# Fitting a minibinder to Mini-ribonuclease 3

The starting design is a 91-residue minibinder that lays its first two helices against a largely helical surface of Mini-ribonuclease 3 from an uncultured Romboutsia species. Every structure and every change in binding described here is computed, not measured in the lab.

Target sequence, possibly one domain of the protein: HKSAVKYVNAKAQATIIHNIENQLTEDELRIYKRGRNQKSHTSPKNADIIDYKHATGFEALIGYLYLDKNYERLDYIISEGIKIIENNM

Starting binder: DSEDEKIKEALKMIKEMKEYYEFFEKNDNPAIAFLFFMYFQFLVDKFAEENGKKPLSKEKKEEAMQEAKEMYKNGKKLTLSTFEKIIKKYQ

This is the structural model for those sequences.
Amino acid sequence: HKSAVKYVNAKAQATIIHNIENQLTEDELRIYKRGRNQKSHTSPKNADIIDYKHATGFEALIGYLYLDKNYERLDYIISEGIKIIENNM
Amino acid sequence: DSEDEKIKEALKMIKEMKEYYEFFEKNDNPAIAFLFFMYFQFLVDKFAEENGKKPLSKEKKEEAMQEAKEMYKNGKKLTLSTFEKIIKKYQ
């Protein structure tokens, strides 16, 4: 079940980034893409590798913005992500 | 390069934060729980900065998250409003 929960999060995160990709700044898009291409040290079991890569890129973007203290962009992106997931419920 | 190292640091930080997510496994939508958890983490820092205060210590952040977990266990629905109310108690 823990592995299944991680997979559900990966699909949800991939959905978020797919919906907002055209709203990212040039720098944000670069960070997302570089995060998406990071080599995984562990492979998720039974996960769609494409969804996993997109989720990794999204998490890299979120974490990068947090380290930069870019709260305005974090607020926007996370709020849009919540709306996207709630609308798909 | 320095951007790649910062990306790796970001991913390590996210992985560590997701360990708190396991406390919300019973949430009907785990993706929503993850996003609220991430929002909580940066809201703590945002509120401190906007009010000219020091960020909450790790210990106070953990106490605030434990309070949110207890509300969830007691049947309270977690919302952004709930997180803001909790965070203000520790400011």

The binder's acidic tip, formed by Asp1, Glu3 and Asp4, pairs with target Arg34, and helix 1 continues across target Gly63, Tyr64 and Leu67. Helix 2 covers a mostly hydrophobic stretch that includes target Phe58, Tyr66, Tyr71, Ile78 and Ile82. Each round makes one mutation in the incumbent, the best design so far.

## Round 1: Leu43 to Ala

Binder Leu43, in helix 2, has no lasting contact with the target. Does trimming it to Ala compromise binding?

Prediction: It doesn't; it strengthens it, and this variant becomes the incumbent.

Ala43 has no lasting contact either, but binder Tyr72 in helix 3 gains a hydrogen bond to target Glu86. The smaller side chain may help indirectly, by letting the binder's helices settle differently.

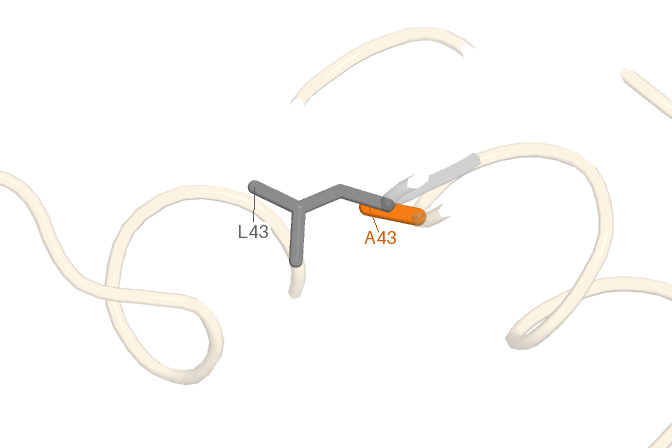
Leu43 to Ala, with the old side chain gray and the new one orange; target residues, blue in close-ups, are too distant to appear. Each close-up shows one of several predicted models, with close polar atoms joined by dashes; the text counts only contacts that most of the models share.

## Round 2: Phe42 to Trp

Binder Phe42, in helix 2, nestles among target Tyr66, Tyr71, Leu74, Asp75 and Ile78. Does the Trp variant bind more tightly than the incumbent?

Prediction: No, less tightly.

Trp42 keeps target Tyr71, Leu74 and Asp75 but loses Tyr66 and Ile78. Its double ring probably fits this hollow less well than the compact phenyl ring.

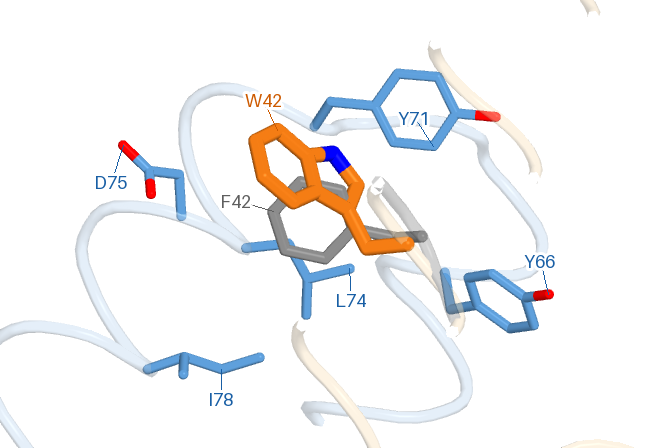
Phe42 to Trp, among target Tyr66, Tyr71, Leu74, Asp75 and Ile78.

## Round 3: Met38 to Tyr

Binder Met38, in helix 2, rests against target Ile62 and Tyr66. Compare the Tyr variant with the incumbent: which binds more tightly?

Prediction: The incumbent does.

Tyr38 retains only target Ile62. Flexible methionine can presumably follow a surface that a rigid ring cannot.

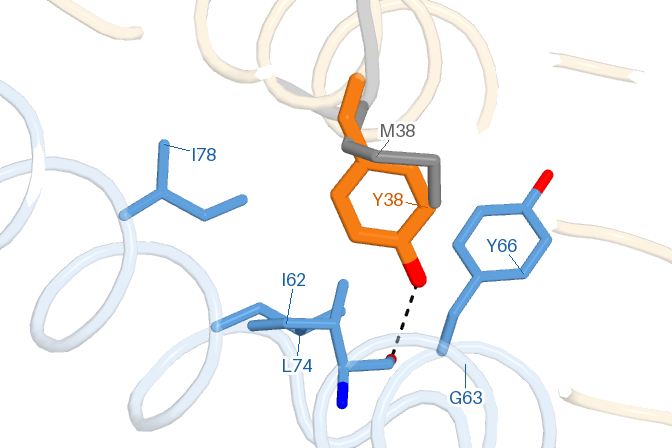
Met38 to Tyr, with target Ile62, Gly63, Tyr66, Leu74 and Ile78.

## Round 4: Pro30 to Leu

Binder Pro30, early in helix 2, touches target Val5 and Val8. Is the Leu variant worse at binding than the incumbent?

Prediction: Yes, it is worse.

Leu30 reaches only target Val5. Farther along, binder Phe42 gains a backbone hydrogen bond to target Tyr66 but leaves Ile78. Proline suits the beginning of a helix, and its rigidity may help position this one.

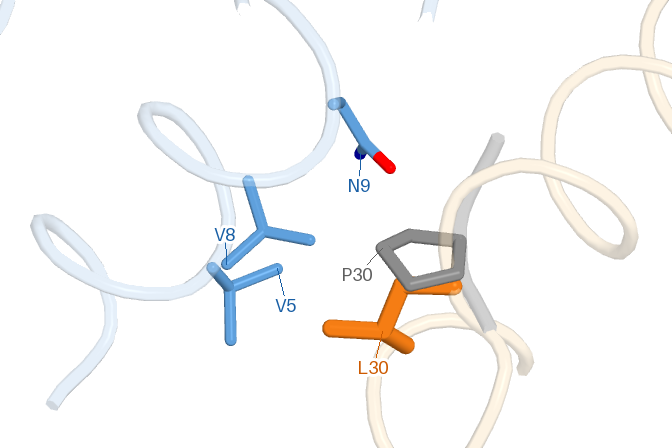
Pro30 to Leu, beside target Val5, Val8 and Asn9.

## Round 5: Phe36 to Leu

Binder Phe36, in helix 2, only grazes target Ile82. Would the Leu variant be an improvement on the incumbent?

Prediction: Yes, an improvement. Leu36 is carried forward alongside Ala43.

Leu36 brushes target Ile82 just as lightly, so the contacts do not explain the gain.

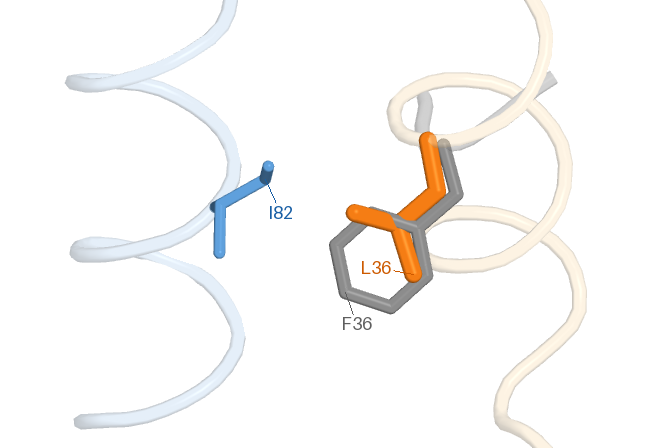
Phe36 to Leu, beside target Ile82.

## Round 6: Ile7 to Phe

Binder Ile7, in helix 1, sits among target Ile31, Arg34, Gln38 and Tyr64. Does replacing it with Phe compromise binding?

Prediction: Yes, binding is compromised.

Phe7 trades target Tyr64 for Gly35, and binder Asp1 and Glu3 lose their salt bridges to target Arg34. The ring seems to disturb the charged cluster, a cost that new contacts, such as binder Ala10 against target Tyr64, do not repay.

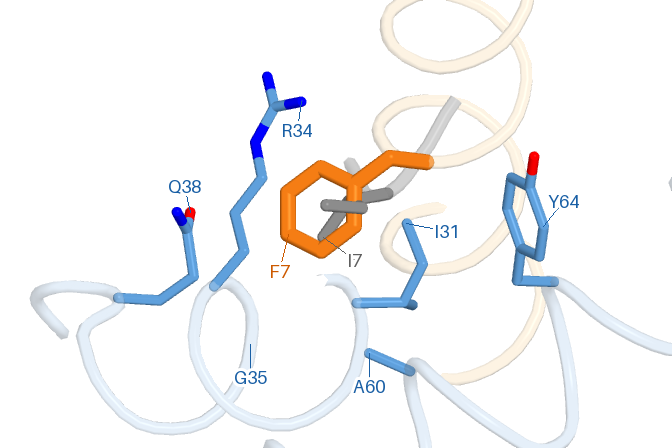
Ile7 to Phe, with target Ile31, Arg34, Gly35, Gln38, Ala60 and Tyr64.

## Round 7: Leu80 to Ala

Binder Leu80, in helix 4, just reaches target Asp75. Does the Ala variant bind more tightly than the incumbent?

Prediction: No, less tightly.

Ala80 meets target Tyr71 and makes a backbone hydrogen bond to Asp75. However, binder Asp1, Ile7 and Leu11 lose target Arg34, Tyr64 and Glu59, respectively. Drawing helix 4 closer may unseat helix 1.

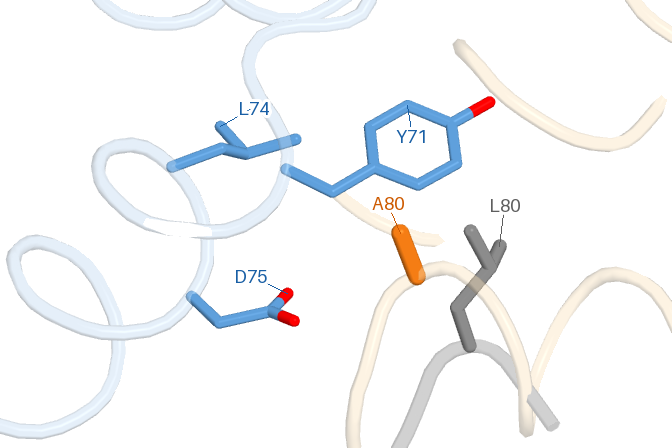
Leu80 to Ala, with the old binder overlaid on the new pose, near target Tyr71, Leu74 and Asp75.

## Round 8: Leu80 to Phe

Binder Leu80, with its glancing contact to target Asp75, now becomes Phe. Which binds more tightly, this variant or the incumbent?

Prediction: The incumbent does.

Phe80 lies against target Tyr66, Tyr71 and Leu74, with a backbone hydrogen bond to Asp75. The binder shifts, parting its Ile7 from target Tyr64 and its Leu35 from target Phe58. With either a smaller or a larger residue, closer contact here apparently comes at the main interface's expense.

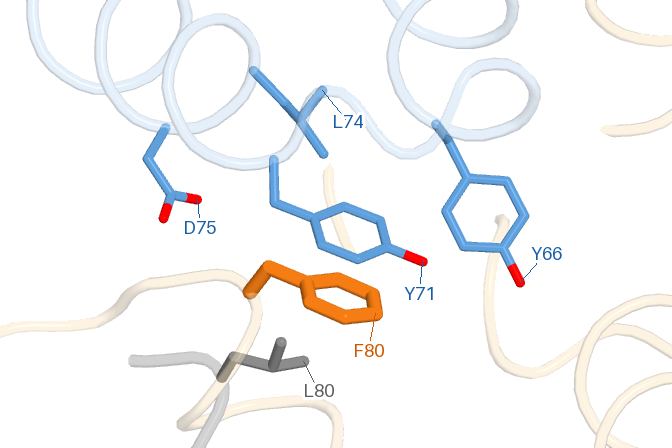
Leu80 to Phe, with the old binder overlaid on the new pose, near target Tyr66, Tyr71, Leu74 and Asp75.

## Round 9: Leu35 to Gln

Binder Leu35, in helix 2, fits against target Phe58, Ile78, Gly81 and Ile82. Is the Gln variant worse at binding than the incumbent?

Prediction: Yes, it is worse.

Gln35 holds only target Ile82. The binder moves, bringing its Phe34 onto target Phe58 while helix 1 sheds contacts. A polar amide is probably ill suited to this oily patch.

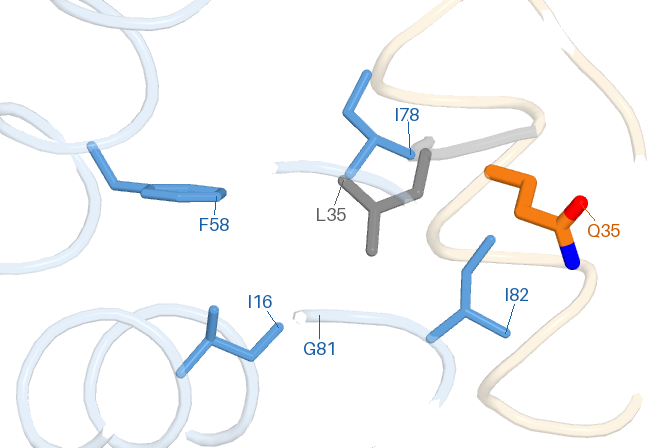
Leu35 to Gln, among target Ile16, Phe58, Ile78, Gly81 and Ile82.

## Round 10: Ala10 to Asn

Binder Ala10, in helix 1, lies directly against target Gly63. Would you expect the Asn variant to improve on the incumbent?

Prediction: No, it is a large step backward.

Asn10 still touches target Gly63, but binder Glu3 loses its packing against target Arg34 and Tyr64, and binder Lys6 leaves target Leu67. Alanine facing glycine lets helices approach closely, and a larger, polar group likely wedges them apart.

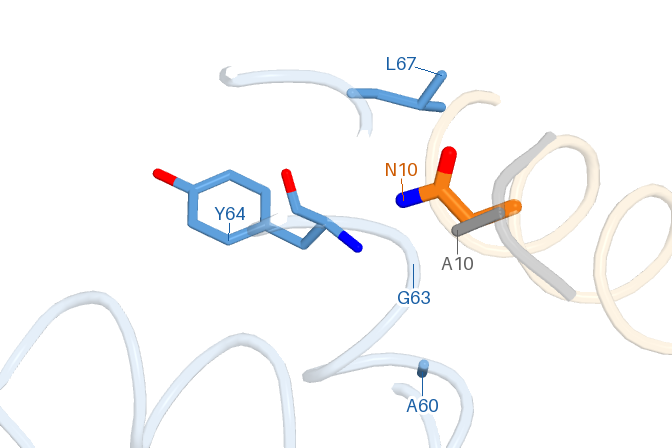
Ala10 to Asn, facing target Ala60, Gly63, Tyr64 and Leu67.

## Round 11: Asp45 to Asn

Binder Asp45, in helix 2, forms a hydrogen bond with target Tyr66. Does changing it to Asn compromise binding?

Prediction: No, binding is essentially intact, and the incumbent stays.

Asn45 merely skims target Tyr66. The hydrogen bond seems to contribute little, perhaps because water can stand in for it.

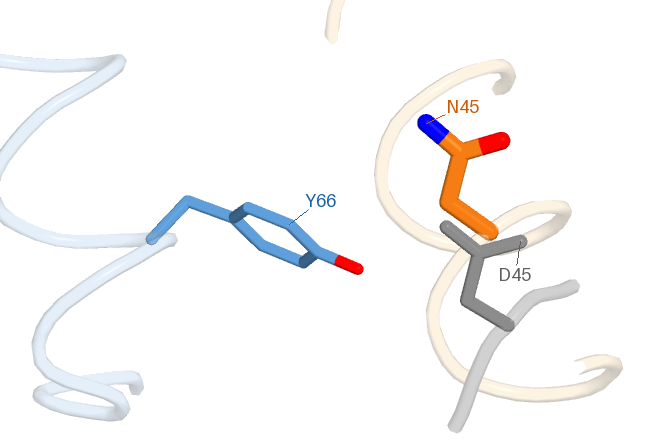
Asp45 to Asn, with the old binder overlaid on the new pose, beside target Tyr66.

## Round 12: Lys46 to Val

Binder Lys46, in helix 2, leans on target Tyr71. Does the Val variant bind more tightly than the incumbent?

Prediction: No, far less tightly.

Val46 keeps target Tyr71 and adds Tyr66, so the contacts do not account for the drop. The lost positive charge or valine's weaker preference for helices could be responsible.

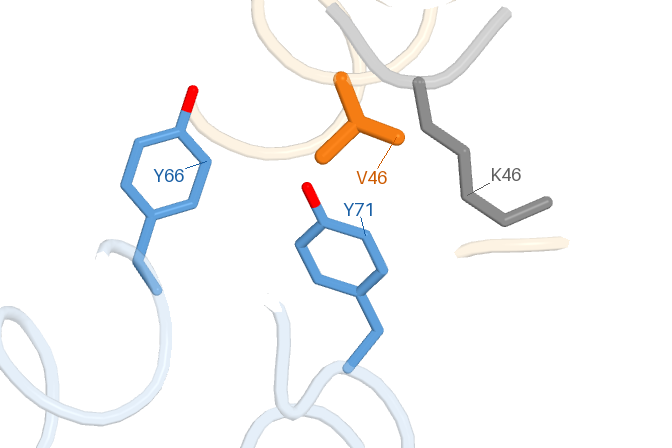
Lys46 to Val, with the old binder overlaid on the new pose, beside target Tyr66 and Tyr71.

## Round 13: Leu35 to Val

Binder Leu35 spans target Phe58, Ile78, Gly81 and Ile82. Compare the Val variant with the incumbent: which binds more tightly?

Prediction: The incumbent does.

Val35 reaches only target Ile82, and as the binder repositions, its Met13 loses target Gly63 and Tyr66. Being hydrophobic is apparently not enough, and valine may lack the necessary reach.

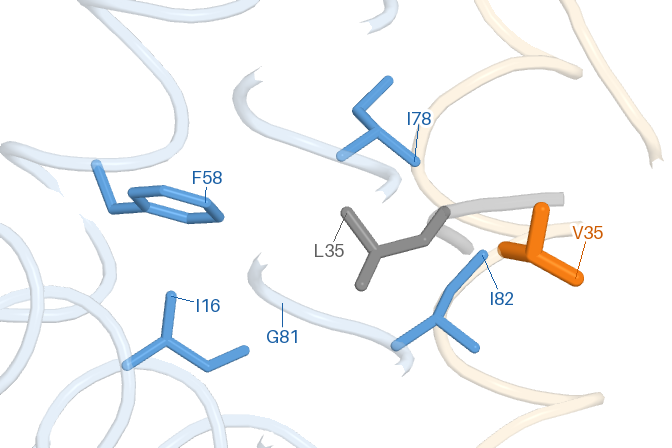
Leu35 to Val, among target Ile16, Phe58, Ile78, Gly81 and Ile82.

## Round 14: Leu11 to Ala

Binder Leu11, in helix 1, contacts target Gln38, Thr56, Glu59 and Ala60. Is the Ala variant worse at binding than the incumbent?

Prediction: Yes, it is worse.

Ala11 keeps only a faint touch on target Ala60, and binder Ile7 loses target Gln38. Even polar residues offer carbon surfaces for packing, and leucine probably fills the space between them.

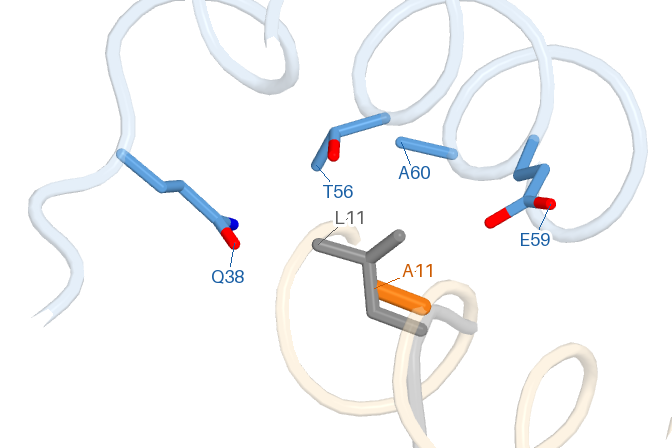
Leu11 to Ala, with target Gln38, Thr56, Glu59 and Ala60.

## Round 15: Leu35 to Ile

Binder Leu35, seated against target Phe58, Ile78, Gly81 and Ile82, becomes its isomer Ile. Is this an improvement on the incumbent?

Prediction: No, a step backward.

Ile35 retains only target Ile82, the binder shifts, and its Lys18 loses the salt bridge to target Glu59. Since Gln, Val and Ile all give up the same contacts at this position, leucine's shape, a nonpolar fork set away from the backbone, seems to be what matters.

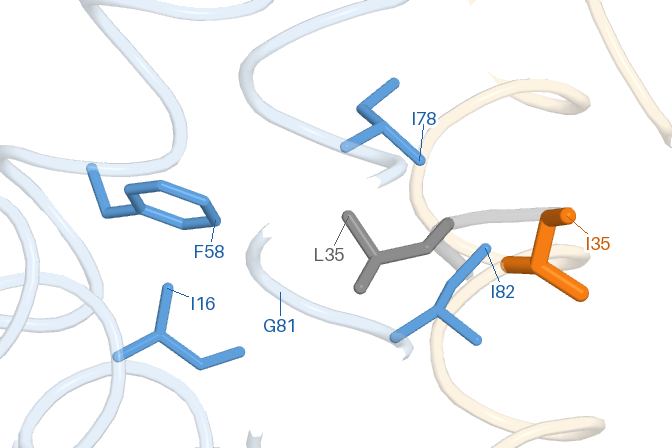
Leu35 to Ile, among target Ile16, Phe58, Ile78, Gly81 and Ile82.

## Round 16: Leu36 to Tyr

Binder Leu36, in helix 2, lightly brushes target Ile82. Does putting Tyr here compromise binding?

Prediction: No, binding is about the same, and Leu36 stays.

Tyr36 rests more fully on target Ile82, while binder Tyr72 loses its hydrogen bond to target Glu86. These changes may cancel. Because Tyr is tolerated, ring size alone cannot explain why Leu outperforms Phe.

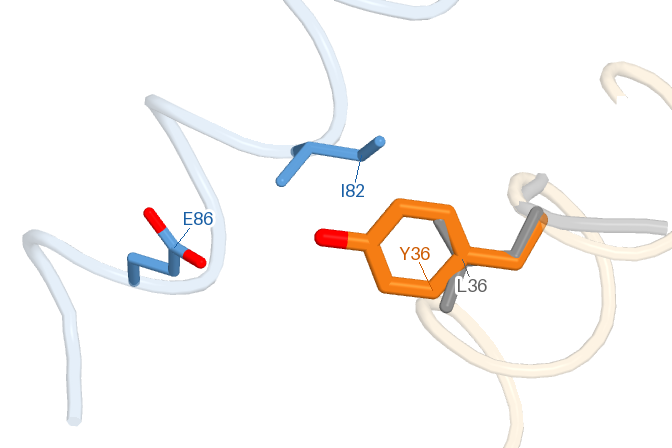
Leu36 to Tyr, near target Ile82 and Glu86.

## Round 17: Gln41 to Met

Binder Gln41, in helix 2, scarcely meets target Tyr66. Does the Met variant bind more tightly than the incumbent?

Prediction: No, about as tightly, so the mutation is not kept.

Met41 settles against target Tyr66. Methionine pairs well with aromatic rings, but this one already has several binder neighbours, so another may add little.

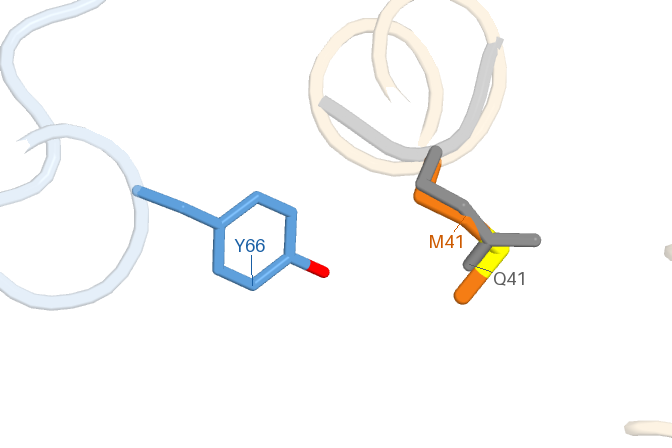
Gln41 to Met, beside target Tyr66.

## Round 18: Asp1 to Tyr

Binder Asp1, in the loop before helix 1, forms a salt bridge with target Arg34. Which binds more tightly, the Tyr variant or the incumbent?

Prediction: The incumbent does.

Tyr1 finds no stable partner on the target, and binder Glu3 stops packing against target Arg34. The negative charge probably helps hold this end of the binder to the arginine.

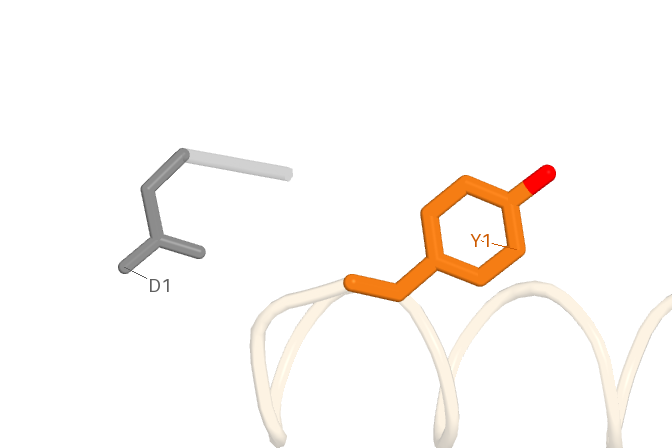
Asp1 to Tyr, with the old binder overlaid on the new pose and no target residue near enough to draw.

## Round 19: Glu49 to Gln

Binder Glu49, in helix 2, lies against target Lys69, forming a salt bridge with it and a hydrogen bond with target Tyr71. Is the Gln variant worse at binding than the incumbent?

Prediction: No, it is roughly equivalent, and Glu49 stays.

Gln49 gives up those interactions and only grazes target Tyr66. They may be worth little, or new packing elsewhere, such as binder Ala31 against target Ile85, may compensate.

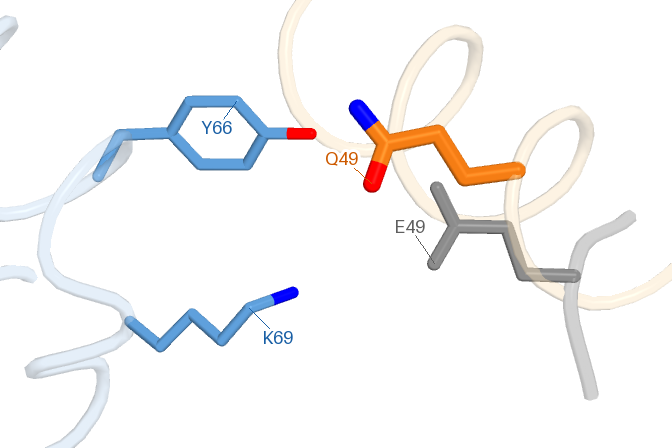
Glu49 to Gln, with the old binder overlaid on the new pose, near target Tyr66 and Lys69.

## The resulting design

The best design overall carries Leu43 to Ala and Phe36 to Leu. It is predicted to bind far better than the start, and its interface is modelled with confidence. Both mutations lie at helix 2 positions that hardly contact the target, if at all.

Final binder: DSEDEKIKEALKMIKEMKEYYEFFEKNDNPAIAFLLFMYFQFAVDKFAEENGKKPLSKEKKEEAMQEAKEMYKNGKKLTLSTFEKIIKKYQ

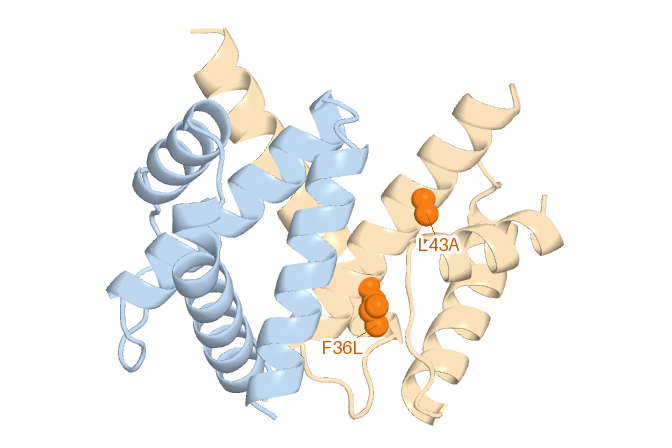
The final complex, with the target pale blue, the binder pale orange, and binder Leu36 and Ala43 as orange spheres.

## What does this target want from a binder?

Along the binder's first helix, the predictions favor small Ala10 opposite target Gly63, with Ile7 and Leu11 filling the spaces nearby and an acidic tip facing target Arg34. Along the second, they favor Leu35 on the hydrophobic patch around target Phe58, flexible Met38 against target Ile62, and Phe42 between target Tyr66 and Ile78. Binder Pro30 and Lys46 are also worth keeping.

At the binder's margins, the predictions prefer Ala to Leu at position 43, and Leu or Tyr to Phe at 36. They are largely indifferent to Met at 41 or a neutral amide at 45 or 49.

They argue most strongly against Asn at binder position 10 and Val at 46. They also discourage bulkier aromatics at 7, 38 and 42, trimming Leu11, reshaping Leu35, and replacing Leu80 with Ala or Phe. On this surface, a new contact has to be weighed against whatever it displaces along the two main helices.